The target is octaprenyl diphosphate synthase from Gammaproteobacteria.

Target sequence: MANADAATQDALRLFGLHIGTAFQLIDDALDYDGDAVSLGKNVGDDLAEGKPTLPLIHAMTQCSESETKLIRECLSNKTPLLPDTLAQVISIIRESGSLEYTRAKAQEQATLALSKLSLLPPSVYRDALHTLAEFSVARNV

Starting minibinder: PSMPEEFADVVVEVAEAHARHGLSEDEADRLFDRILERFRGPESARLRARIRRLRLALKRAIRRANQ

The predicted pose of the binder on its target:
């Protein structure tokens, strides 16, 4: 009886890790994206929970010292997250290009996932996994 | 196990099922229903939302591949 190909199983595991990371990065971007209302999420939940995700981290490398201080205070939960403060942080994230940066990093992960599929024999099932990786980072999914 | 590890395990489970047997959209929905049952409770809400996004992406991929 032939055993499962260990290289194929490892490739699928790595595919899953890269796709999982891509989905996480897209969710992180969507947390600050006003167009995410169709997904049923409130905007800014990660900030309110003190979770320093990539859109916020990248924005802090791009904004002023006073804006960075504001963001740090929000993350520490020392100040209630008032609606005007949340709107200000969202504006900083959007104006710094940090949503686009985060989506680009998600695309890099999807590309790494695609590189793992080359070990699978050609099939309609592999084609669907290829398409799944493309859809993991698509704006309209 | 952390949420990134849990979600990656779900992606692997789904990818292996599809690569080995092929899934119709109905079969995918039944598989995802079973997976979501494993992650009940308010602490898993973000994971369930991500799993639901994965389901939609896979079903769209299945439809495209069958055209």

All structures and binding outcomes here are predictions from modelled interfaces, not measurements.

## Trial 1

G22A replaces a binder loop glycine that grazes target Tyr125. R50E replaces a helix 3 arginine that contacts target Phe23 and Gln24 and forms a salt bridge with Asp27. Their predicted effect is to weaken binding greatly. No reliable pose emerges, plausibly because glutamate would repel Asp27. The starting design remains the running best.

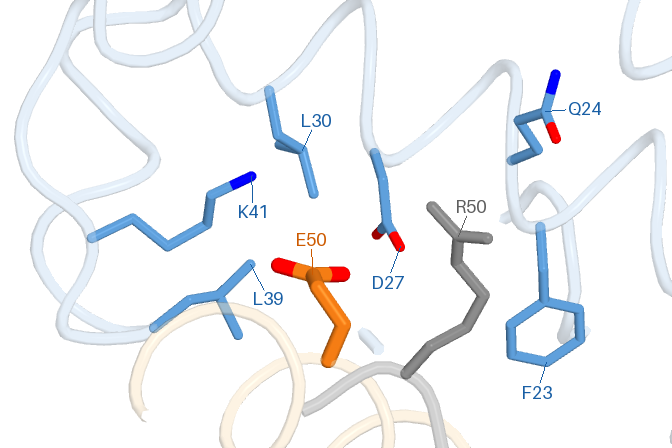
R50E overlaid on the earlier pose near target Phe23, Gln24 and Asp27, with the old side chain gray, the new one orange and target residues blue. Here and below, any dashes link polar atoms that lie close in one sampled model; only those that persist from model to model count as bonds in the text.

## Trial 2

V12I changes a helix 1 residue resting on target Arg13, R50Q changes the partner of target Asp27, and L54V shortens a helix 3 residue against target Phe23 and Leu132. The model suggests that affinity falls. Ile12 meets target Phe15, Gln50 retains only Phe23, and Val54 hardly reaches the target. The lost salt bridge and thinner packing may both contribute, and the variant is set aside.

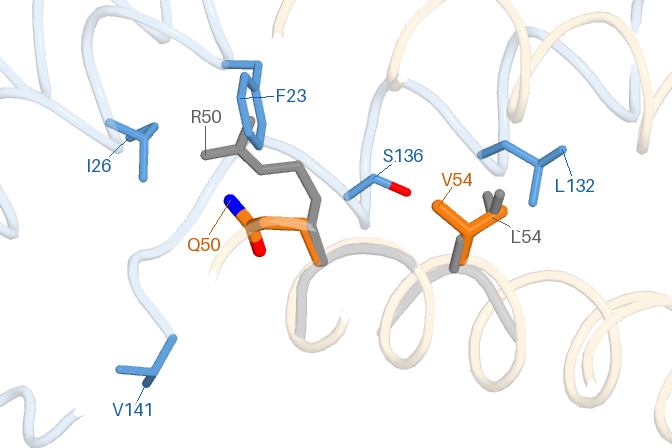
R50Q and L54V with target Phe23, Ile26 and Leu132, the old binder overlaid on the new pose.

## Trial 3

V12L again changes the neighbor of target Arg13, while H18Y replaces a helix 1 histidine against target Tyr125 and Ala128. Should both be adopted, the target is expected to be held about equally tightly. Leu12 reaches target Phe15 and Leu129, but Tyr18 keeps only Ala128, and binder Arg64 loses its salt bridge to target Glu134. Gains and losses may cancel, and neither substitution is kept.

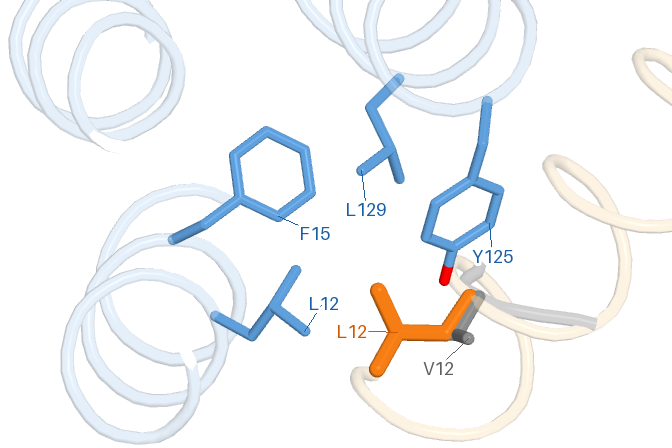
V12L with target Leu12, Phe15 and Leu129, the old binder overlaid on the new pose.

## Trial 4

V12D puts an acid in place of the valine on target Arg13. R60K replaces a helix 3 arginine that lies on target Phe135 and hydrogen-bonds to Asn140. With these, the binder likely ranks far below the running best. The model finds no dependable pose. Placing a charge near hydrophobic target Phe15 and Leu129 may be costly, though Lys60 could share the blame. Both are dropped.

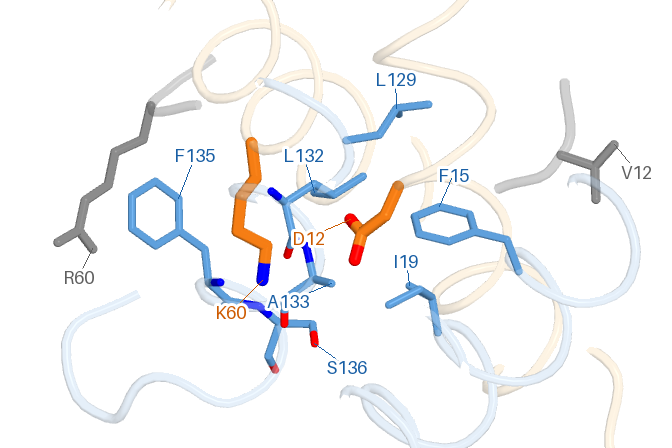
V12D and R60K overlaid on the earlier pose near target Phe15, Leu129 and Phe135.

## Trial 5

P4N replaces a helix 1 proline that only brushes target Gln24, and L56R changes a helix 3 residue with no lasting target contact. The pair is predicted to strengthen binding. Asn4 lies against Gln24 and hydrogen-bonds to it, while binder Leu58 and Ala61 gain contact with target Leu132. The pairing of amides is a plausible cause, although Arg56, still off the interface, could act indirectly. This becomes the running best.

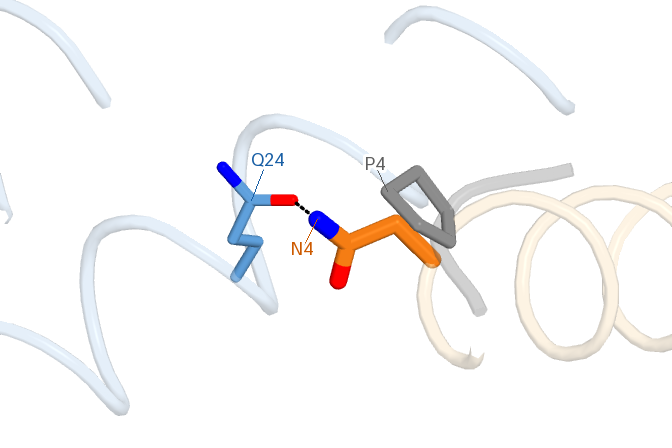
P4N beside target Gln24.

## Trial 6

L54A trims the leucine on target Phe23 and Leu132, and R64L replaces a helix 3 arginine now against target Thr131. The model suggests that these leave affinity much lower. No trustworthy pose results. Alanine is probably too small to cover this hydrophobic patch, though its effect cannot be separated from that of Leu64. Neither is retained.

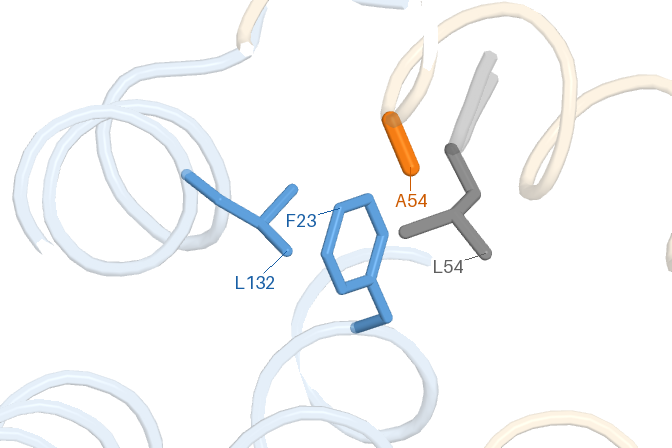
L54A with target Phe23 and Leu132.

## Trial 7

N4D changes the hydrogen-bond partner of target Gln24, and H18V replaces the histidine now on target Ala128 and Leu129. With both adopted, the modelled grip on the target is about as tight as before. Asp4 touches Gln24 without the hydrogen bond, and Val18 contacts target Tyr125 and Leu129. That bond thus seems dispensable, or the valine compensates. The running best stands.

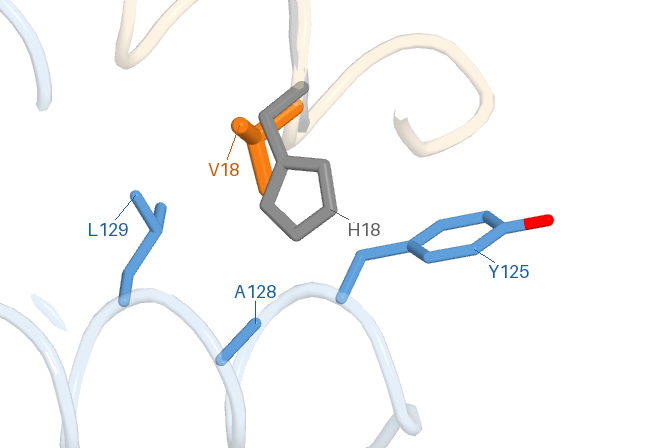
H18V with target Tyr125, Ala128 and Leu129.

## Trial 8

H21W enlarges a helix 1 residue that skims target Tyr125, and R60K again replaces the arginine on target Phe135. The variant likely binds far more weakly than the running best. Both positions keep much the same contacts, while binder Arg53 loses its packing and backbone hydrogen bond with target Phe23. These changes do not clearly explain so large a drop. The pair is discarded.

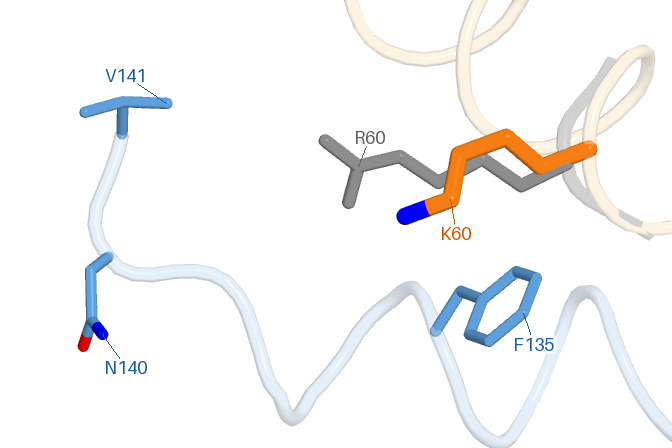
R60K with target Phe135, Asn140 and Val141.

## Trial 9

N4A removes the amide paired with target Gln24, V11A trims a helix 1 valine on target Gly16 and Ile19, and A61F enlarges a helix 3 alanine against target Ala128, Thr131 and Leu132. Together they greatly weaken predicted binding. The pose shifts: Ala4 meets target Leu17, Ala11 makes only faint contact, and Phe61 lies on target Val124, Asp127 and Ala128. The ring may be too bulky for the alanine's place, and Ala11 too small to anchor its helix. None is kept.

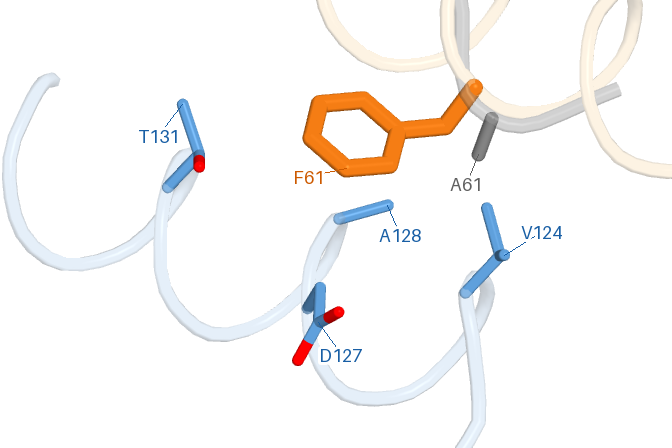
A61F with target Val124, Asp127, Ala128 and Thr131, the old binder overlaid on the new pose.

## Trial 10

N4M replaces the asparagine bonded to target Gln24, and E16I replaces a helix 1 glutamate against target Leu12. The model suggests that affinity ends up lower. Met4 touches target Thr21 and Gln24 without a hydrogen bond, Ile16 stays on Leu12, and binder Arg50 and Arg53 lose interactions with target Phe23. Polar side chains may suit the substituted sites better, and the running best is unchanged.

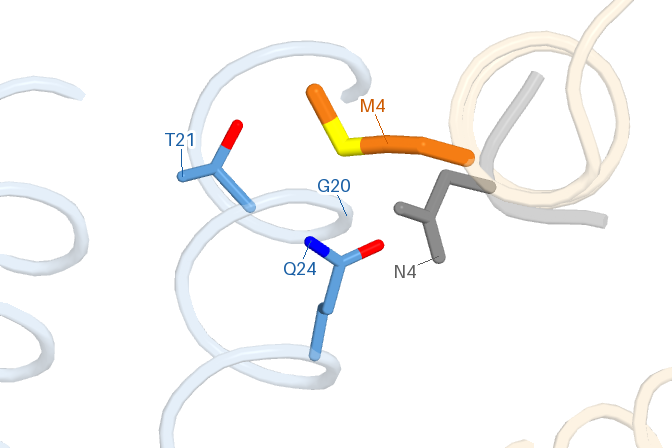
N4M with target Gly20, Thr21 and Gln24.

## Trial 11

E16R reverses the charge beside target Leu12, and L54F places a ring where leucine meets target Phe23 and Leu132. Should they be adopted, the target is predicted to be held more tightly. Arg16 keeps Leu12 and hydrogen-bonds to the side chain and backbone of target Gln9. Phe54 keeps the leucine's partners, probably covering them more fully, and binder Ala65 reaches target Ala128. Either substitution could drive the gain, and both enter the running best.

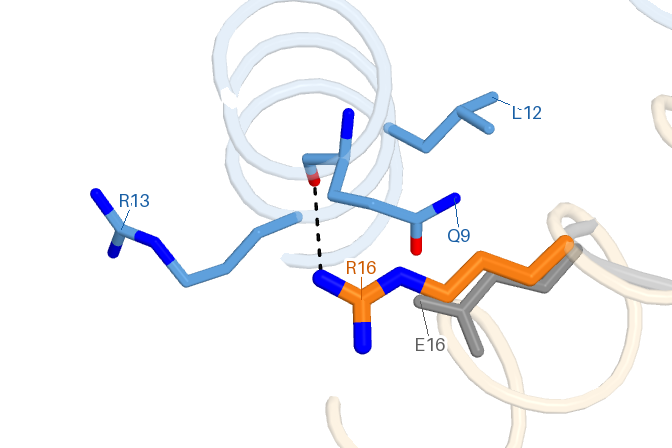
E16R with target Gln9, Leu12 and Arg13.

## Trial 12

N4H changes the partner of target Gln24, and R60M removes the charge over target Phe135. With these, the binder likely ranks alongside the running best. His4 preserves the hydrogen bond and adds target Thr21, while Met60 contacts target Phe135 and Val141. Position 60 apparently needs no positive charge. Neither substitution is carried forward.

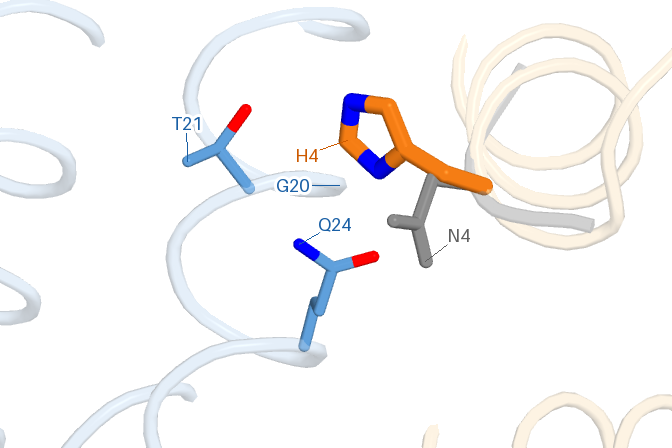
N4H with target Gly20, Thr21 and Gln24.

## Trial 13

G22S changes the loop glycine near target Tyr125, and F54L restores leucine against target Phe23 and Leu132. The predicted result is much weaker binding. Ser22 now rests on Tyr125 and Leu54 keeps the same partners, but binder Ala65 leaves target Ala128. Losing the ring's bulk may matter, though the contacts alone do not account for the size of the loss. The variant is dropped.

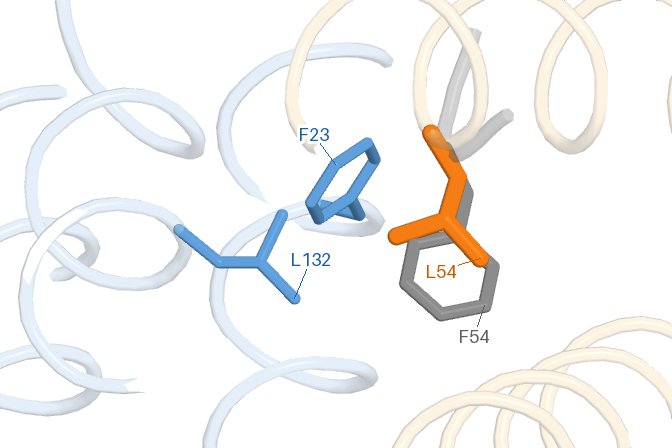
F54L with target Phe23 and Leu132.

## Trial 14

H18F replaces the histidine on target Tyr125, Ala128 and Leu129. R20L changes a helix 1 arginine without a stable target contact, and G22F enlarges the glycine grazing Tyr125. The model suggests that the three raise affinity. Phe18 keeps the histidine's partners, Leu20 reaches target Gln9 and Leu12, and Phe22 lies on Tyr125, hydrogen-bonding to it through the binder backbone. Broader hydrophobic coverage probably helps, though individual contributions are unresolved. All three join the running best.

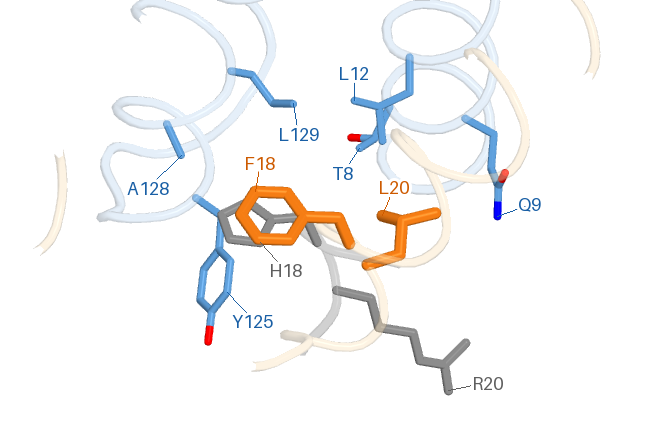
H18F and R20L with target Gln9, Leu12, Tyr125, Ala128 and Leu129.

## Trial 15

R53E reverses a helix 3 arginine that contacts target Phe23 and pairs with Asp27, near the like charges of Lys41 and Arg139. A61G removes the methyl against target Ala128, Thr131, Leu132 and Phe135. With both adopted, the target is expected to be held far more weakly. Glu53 pairs with Arg139 instead, and Gly61 scarcely contacts the target. The new salt bridge apparently cannot offset the lost contacts, and glycine may also loosen the helix. Neither is kept.

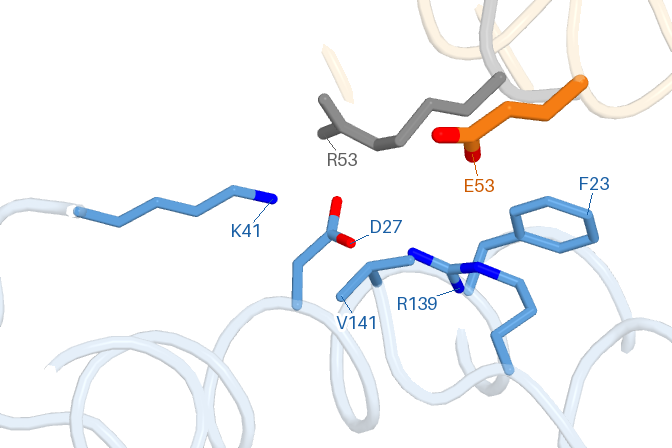
R53E with target Phe23, Asp27, Lys41 and Arg139.

## Trial 16

F22W enlarges the loop ring on target Tyr125, and L58I alters a helix 3 leucine on target Leu132. The variant likely falls far below the running best in affinity. Ile58 retains Leu132, but the pose moves, Trp22 trades Tyr125 for target Ala128, and binder Arg16 loses target Leu12 and the Gln9 backbone. Either new shape may fit poorly, and both are set aside.

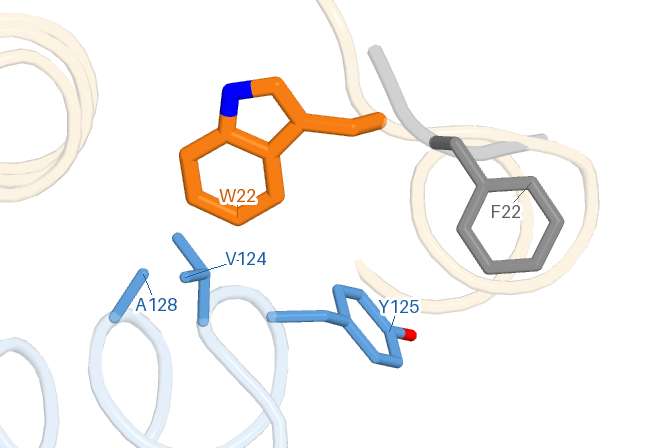
F22W with target Val124, Tyr125 and Ala128.

## Trial 17

L58Y replaces the leucine on target Leu132, and N66Q lengthens a helix 3 residue just touching target Val124. Their computed effect is to weaken binding sharply. Tyr58 only grazes Leu132, Gln66 makes no lasting contact, and the binder shifts, disturbing helix 1 contacts. Tyrosine may be too bulky here. The running best is retained.

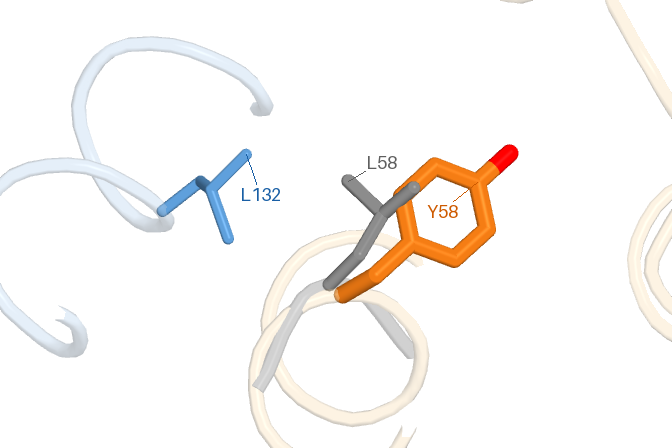
L58Y beside target Leu132.

## Final design

The best design comes from trial 14 and carries P4N, E16R, H18F, R20L, G22F, L54F and L56R. It has a confidently modelled interface and is predicted to bind far better than the starting design.

Final sequence: PSMNEEFADVVVEVARAFALHFLSEDEADRLFDRILERFRGPESARLRARIRRFRRALKRAIRRANQ

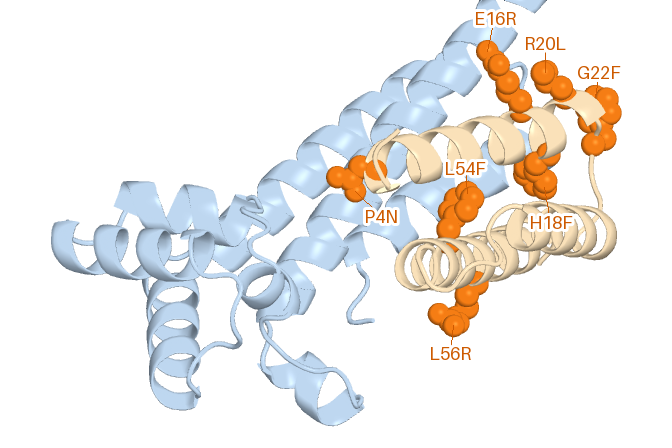
The final complex, with the target pale blue, the binder pale orange and side chains that differ from the start shown as orange spheres.

## What the predictions favor

Because every trial combines substitutions, preferences at single positions are inferences. On binder helix 3, the predictions favor phenylalanine at 54 over target Phe23 and Leu132, leucine at 58 on Leu132, and alanine at 61 against Ala128, Thr131 and Phe135. Arginines at 50 and 53 complement target Asp27, and arginine or methionine at 60 covers Phe135.

On binder helix 1 and the following loop, they favor a polar residue at 4 beside target Gln24, aliphatic side chains at 11 and 12, and arginine at 16 with leucine at 20 by target Gln9 and Leu12. Phenylalanines at 18 and 22 suit the surface around target Tyr125, and the original Phe7 remains on target Gly20 and Phe23.

The predictions argue against acids at binder positions 12, 50 and 53, smaller side chains at 11 and 54, lysine at 60, and glycine or phenylalanine at 61. They also disfavor tryptophan at 21, alanine, serine or tryptophan at 22, and isoleucine or tyrosine at 58.